# An antibody Fv against a UPF0033 domain-containing protein

The starting design was an antibody Fv set against a largely acidic surface of helix, strand and loop. Its target was a UPF0033 domain-containing protein, or possibly one domain of it, from an unclassified Candidatus Bathyarchaeota archaeon. All structures and binding effects described here were computed and await experimental confirmation.

Target sequence: MGDTQSKENVLDVRGTICPYPQLKTKVVLDKLGPGENLKILLDDRESANNIRIVIDQLGDTILETTDEDEEITMLIQKSKRDFKSSLKMKLSE

Starting Fv: VH: EVQLVESGGGLVQPKGSLKLSCATSGFTFSEYTMHWVRQAPGKDLEWVARIRKESVNYATYYAASVKDRITISRDDSQSMLYLEMNSLRSEDTAMYYCVRDLGTKKKSDKMFWGQGTTLTVSS VL: EIQMTQTTSSLSASLGDRVTISCRASQDIAKYVNWYQQQPDGAVKLLIYYADKLQSGVPSRFSGSGSGTDYSLTITNLEQEDIATYFCQQYFSRARTFGGGTKLEIK

Numbering is sequential along each chain. Antibody residues carry the prefix VH or VL, and residues without a prefix belong to the target.

VH faced the target's D69–E70 loop. VH T33 hydrogen-bonded to D69 and VH R52 to its backbone, VH R50 paired with E70, and VH S55 and VH V56 met the neighbouring E71. VL Y32, VL Y91 and VL F92 gathered around R45, on a helix, while VL R94 formed a salt bridge with D43 and VL R96 another with E70.

Each mutant was made from, and compared with, the best design so far, called the parent.

## Around the D69–E70 loop

The VH S55A variant was predicted to bind about as well as the parent. Removing this CDR-H2 hydroxyl ended a hydrogen bond to E71, and alanine found no lasting contact. The bond was probably worth little, as is common where water can replace a polar partner. The parent was kept.

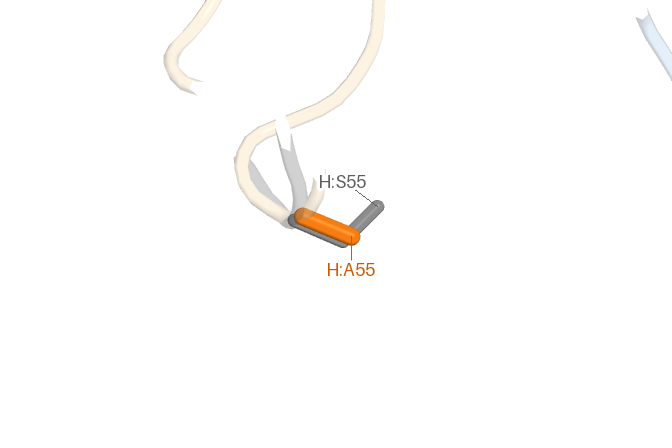
VH S55A, with the old binder overlaid on the new pose and no target residue near enough to draw; close-ups show old side chains in gray, new ones in orange and target residues in blue. Only one of the repeated predictions is pictured each time, with dashes for its possible hydrogen bonds; only those that persist from model to model count as bonds in the text.

VH R52S, also in CDR-H2, made little difference to computed binding. Arginine had hydrogen-bonded to the D69 backbone and lain against E70, whereas serine held on to neither. Despite its complementary charge, the arginine seemed dispensable in this parent, which remained unchanged.

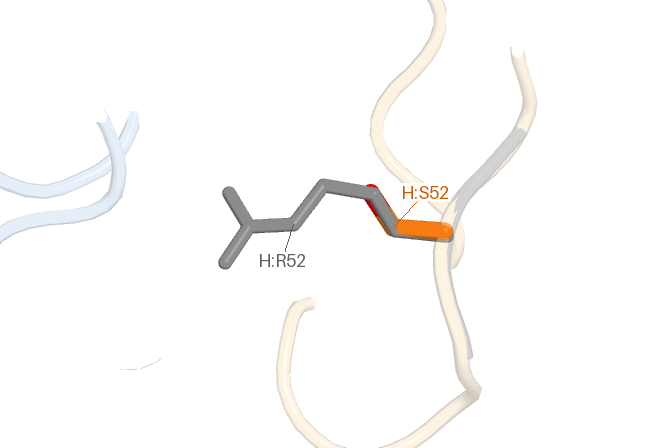
VH R52S, with the old binder overlaid on the new pose and no target residue close enough to appear.

When VL R96K was introduced, the modelled complex was about as tight as before. Lysine reproduced both features of this CDR-L3 arginine: a salt bridge with E70 and an uncomfortable proximity to the positive R45. The balance of attraction and repulsion was presumably similar, and arginine stayed.

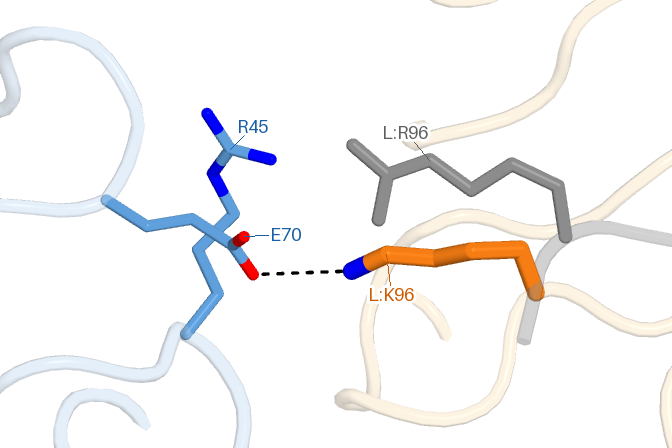
VL R96K with target R45 and E70.

## The R45 helix and its flanks

Applied to this binder, VL Y32D was predicted to be detrimental. The CDR-L1 tyrosine had rested against R45, which aspartate only grazed. Opposite charge apparently could not replace a broad ring against the arginine, and a new hydrogen bond from VH R52 to the D43 backbone did not compensate. The mutant was discarded.

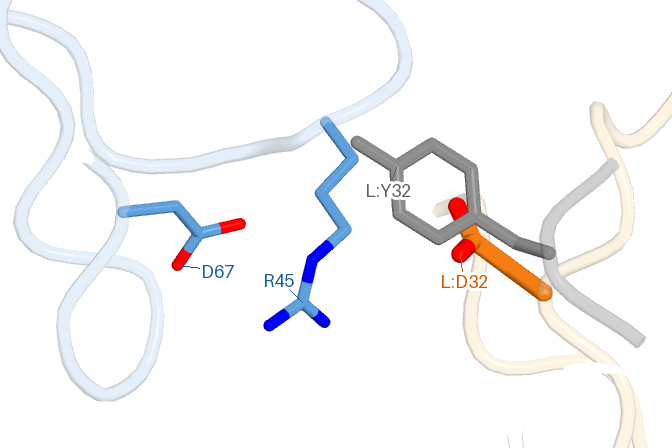
VL Y32D with target R45 and D67.

The VL F92V variant was expected to bind more tightly than the parent. In CDR-L3, phenylalanine had covered R45, E46 and N49; valine kept R45 and E46 but gave up N49. Across the interface, VH T104 came to rest on E68. A smaller side chain may have let the Fv seat itself more comfortably against the helix. This mutant became the parent.

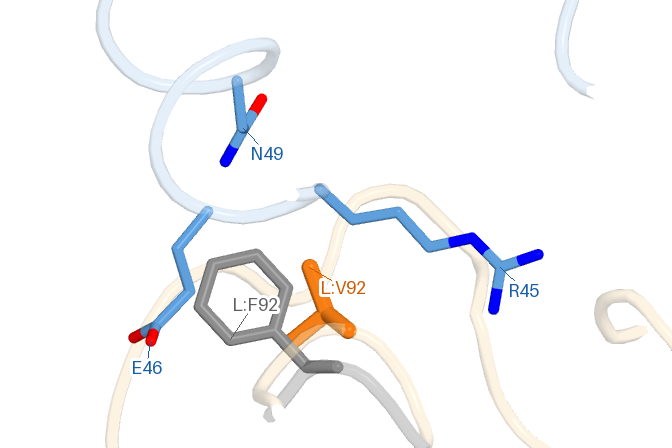
VL F92V with target R45, E46 and N49.

VL D28Y left predicted affinity essentially where it was. In the new parent, this CDR-L1 aspartate formed a salt bridge with the target's R52. Tyrosine exchanged that for packing against N49, apparently an even trade, and was not adopted.

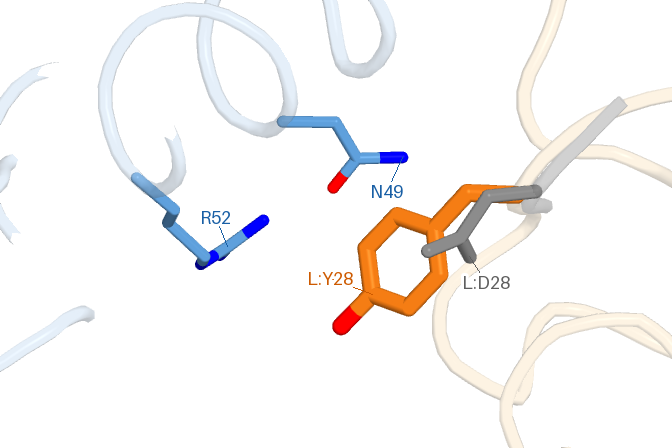
VL D28Y with target N49 and R52.

With VL Y32W in place, the computed complex was neither clearly tighter nor weaker. Tyrosine by now both lay against R45 and hydrogen-bonded to D67. Tryptophan did the same and extended to A48 and N49, while VL A30 met the target's R52. However, VL V92 left E46, and the salt bridges from VL R94 to D43 and VL R96 to E70 disappeared. Gains and losses may have cancelled, and tyrosine was retained.

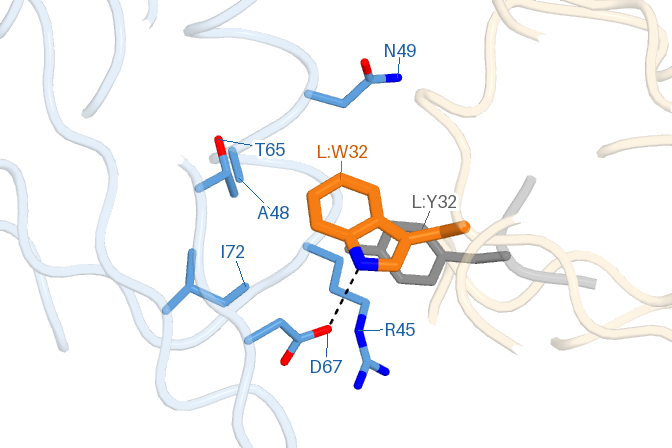
VL Y32W with target R45, A48, N49 and D67 among the surrounding residues.

VL R94Y was predicted to harm binding. The CDR-L3 arginine had paired with D43, in the acidic loop preceding the helix, and tyrosine made no persistent contact there. This position seemed to need a long, positively charged side chain, so the parent stood.

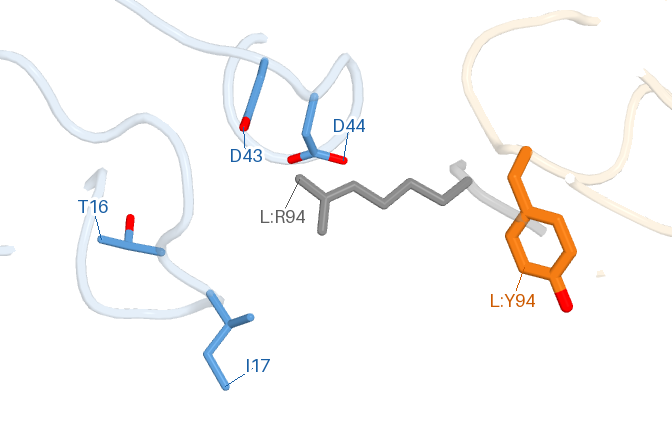
VL R94Y with target T16, I17, D43 and D44.

## Between R45 and D69

The VH T33K variant was expected to match the parent. In CDR-H1, threonine's hydrogen bond to D69 gave way to lysine salt bridges with D69 and E70, but the new charge also sat near R45. Elsewhere, VH K53 paired with D69, and VH D109 paired with R45 while approaching the like-charged E70. Packing of VH T104 on E68 and VL V92 on E46 was lost. With opposite target charges so close together, added attraction seemed to bring repulsion with it. Lysine was not carried forward.

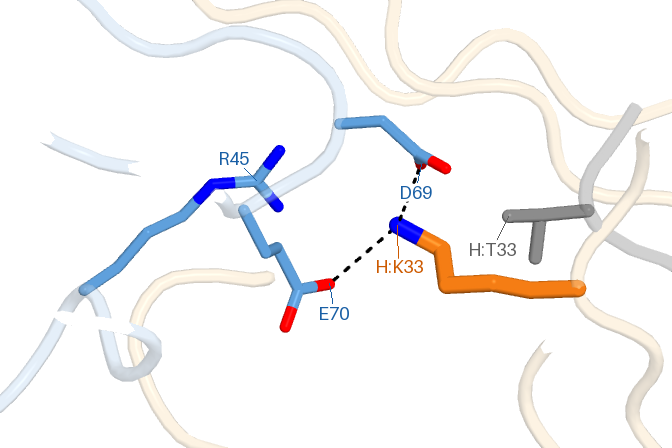
VH T33K with target R45, D69 and E70.

VL Y91F impaired modelled binding and was rejected. The CDR-L3 ring still lay against R45, but its residue's backbone hydrogen bond to R45 was gone. VL V92 also lost its packing on E46, while VL R94 gained a salt bridge with D44. Because the missing bond belonged to the backbone, these contacts did not directly explain why the hydroxyl mattered.

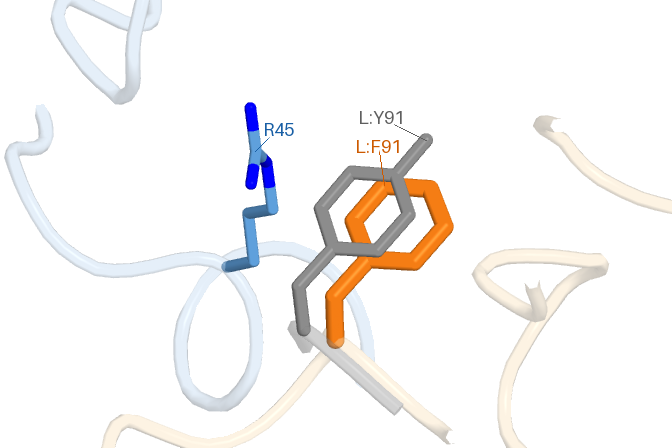
VL Y91F with target R45.

When VH G103S was introduced, the predicted complex was tighter. Glycine in this CDR-H3 position had made no stable contact, whereas serine hydrogen-bonded to D69. The backbones of VH T104 and VH K105 also bonded to D69, and VH K105 settled against E68. Hydrogen bonds from VH T33 to D69 and from the VL Y91 backbone to R45 were lost. Serine may have both supplied a donor and steadied the loop around the aspartate. It joined VL F92V in the new parent.

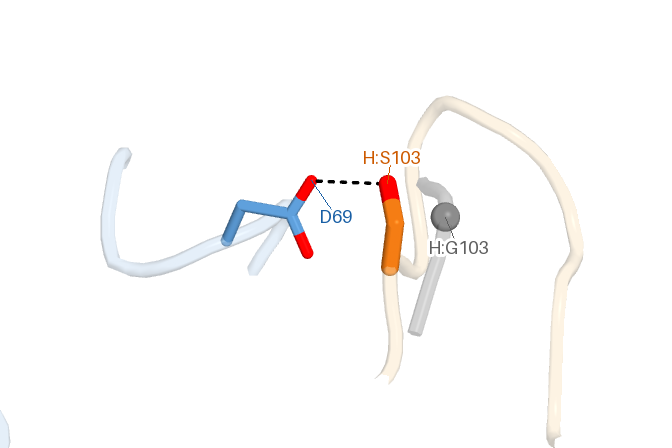
VH G103S with target D69.

## CDR-L1 and CDR-L3 along the helix

Applied to this parent, VL Y32W was predicted to be unfavorable. Tryptophan again preserved the contacts with R45 and D67 and added A48 and N49. On the other side, VH S103 lost D69, VH T104 left E68, and VH R52 moved its salt bridge from E70 to D69, which VH T33 and VH R50 also engaged. The larger ring may have disturbed the fit of VH, and it was not kept.

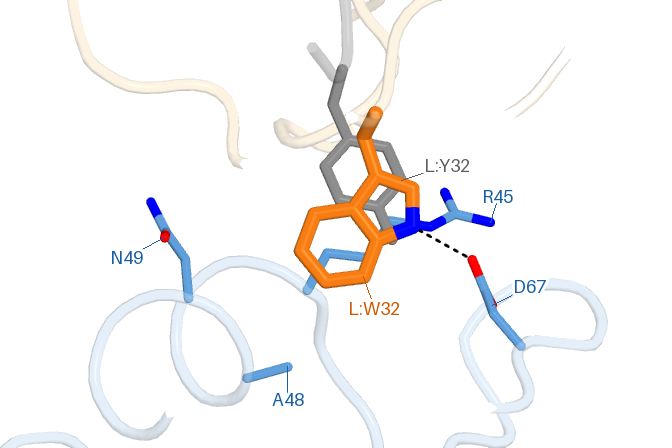
VL Y32W with target R45, A48, N49 and D67.

The VL Y32Q variant was expected to bind less tightly than the parent. Glutamine hydrogen-bonded to N49 but abandoned R45 and D67. The hydrogen bonds from VH S103, VH T104 and VH K105 to D69 were lost, with the latter two turning to E68 and VH T33 returning to D69. As with aspartate, a polar group seemed a poor substitute for the ring. Tyrosine stayed.

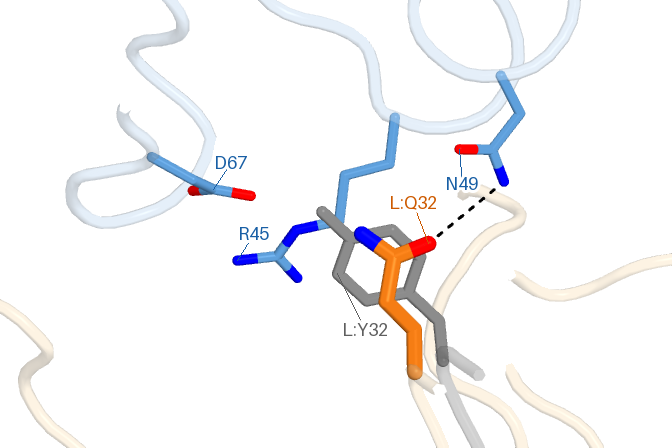
VL Y32Q with target R45, N49 and D67.

VL A30G improved computed binding. This CDR-L1 alanine had pressed against N49, while glycine only brushed N49 and the target's R52. VL V92 now reached N49 and VL R94 gained a salt bridge with D44, although VL Q27 lost a hydrogen bond to E46. Removing the methyl group, or freeing the backbone, may have let the neighbouring loops fit better. The substitution was carried forward into the new parent.

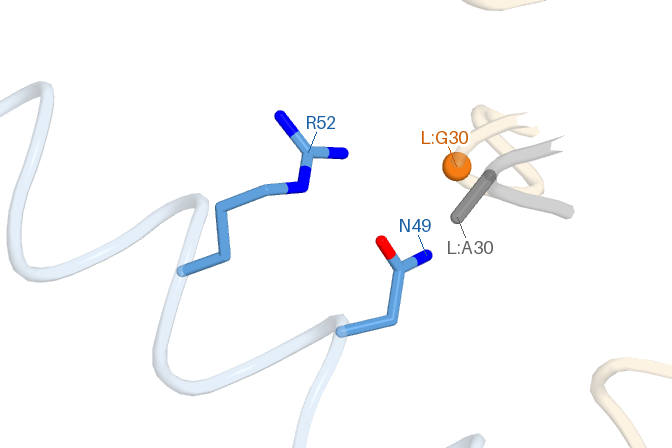
VL A30G with target N49 and R52.

When VL Y32W was introduced alongside VL G30, modelled binding was about the same as the parent's. Tryptophan once more added A48 and N49 to tyrosine's contacts. VH S103 lost D69 to VH T33, VH R52 released E70, and VH R50 came near the like-charged R45. Similar losses had accompanied weaker predicted binding in the previous parent, so the contacts did not account for the difference. Tryptophan was not adopted.

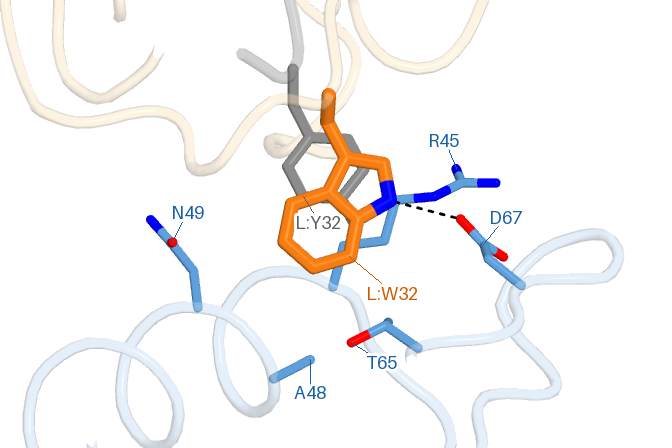
VL Y32W with target R45, A48, N49, T65 and D67.

The reversion VL V92F was predicted to be detrimental. Valine had packed against R45 and N49 and shared a backbone-to-backbone hydrogen bond with E46. Phenylalanine touched all these residues but lacked that bond. VH R52 lost its salt bridge with E70, and VH K105 its packing on D69 and its salt bridge with E71, although CDR-H2 gained other contacts with E70 and E71. The result supported the inference that a compact side chain seated better here, and valine remained.

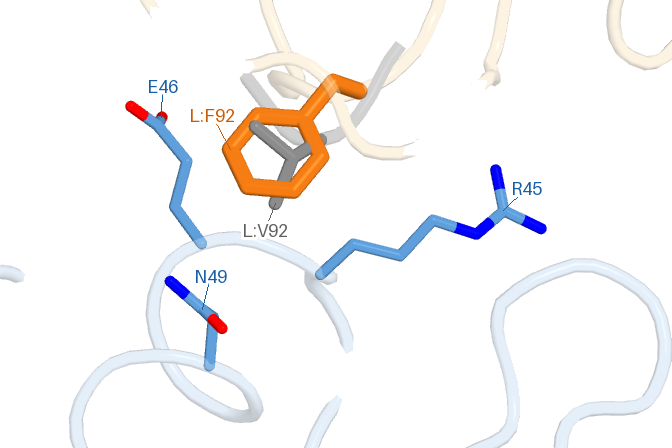
VL V92F with target R45, E46 and N49.

The VL Y32S variant was expected to bind more weakly than the parent. Serine scarcely reached R45 and made no bond to D67. VH R52 lost E70 and VH S103 lost D69, despite new hydrogen bonds from VH T33, VH T104 and the VL Y91 backbone. A hydroxyl without the ring was apparently insufficient, and the parent was kept.

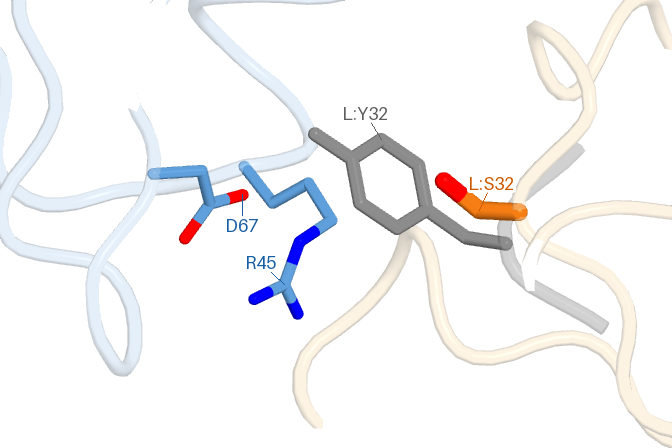
VL Y32S with target R45 and D67.

## What the target asks of a binder

The best design combined VH G103S with VL A30G/F92V. It was predicted to bind far better than the starting Fv, and its interface was modelled with confidence.

Final Fv: VH: EVQLVESGGGLVQPKGSLKLSCATSGFTFSEYTMHWVRQAPGKDLEWVARIRKESVNYATYYAASVKDRITISRDDSQSMLYLEMNSLRSEDTAMYYCVRDLSTKKKSDKMFWGQGTTLTVSS VL: EIQMTQTTSSLSASLGDRVTISCRASQDIGKYVNWYQQQPDGAVKLLIYYADKLQSGVPSRFSGSGSGTDYSLTITNLEQEDIATYFCQQYVSRARTFGGGTKLEIK

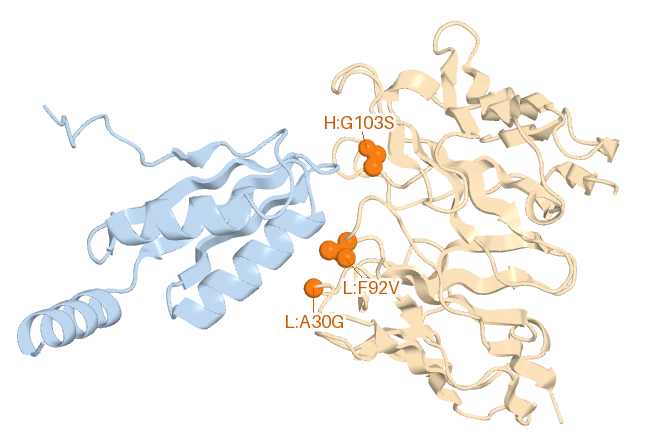
The whole final complex, with the target in pale blue, the binder in pale orange and side chains that differ from the start as orange spheres.

On the helix, the predictions favored aromatic cover for R45 with little bulk beside it. VL Y32 lay against R45 and bonded to D67; aspartate, glutamine and serine all fared worse there, and tryptophan at best broke even. VL 91 preferred tyrosine to phenylalanine. Near E46 and N49, smaller residues did better: valine at VL 92 and glycine at VL 30.

At the acidic loops, the predictions favored arginine at VL 94, facing D43 and D44, and a small hydrogen-bond donor at VH 103, where CDR-H3 gathered around D69. VH 33, VH 52, VH 55, VL 28 and VL 96 tolerated the single replacement tried at each, and extra positive charge between R45 and E70 brought no predicted gain. The changes to avoid were removing the VL 32 ring, the VL 91 hydroxyl or the VL 94 arginine, and crowding the helix at VL 92.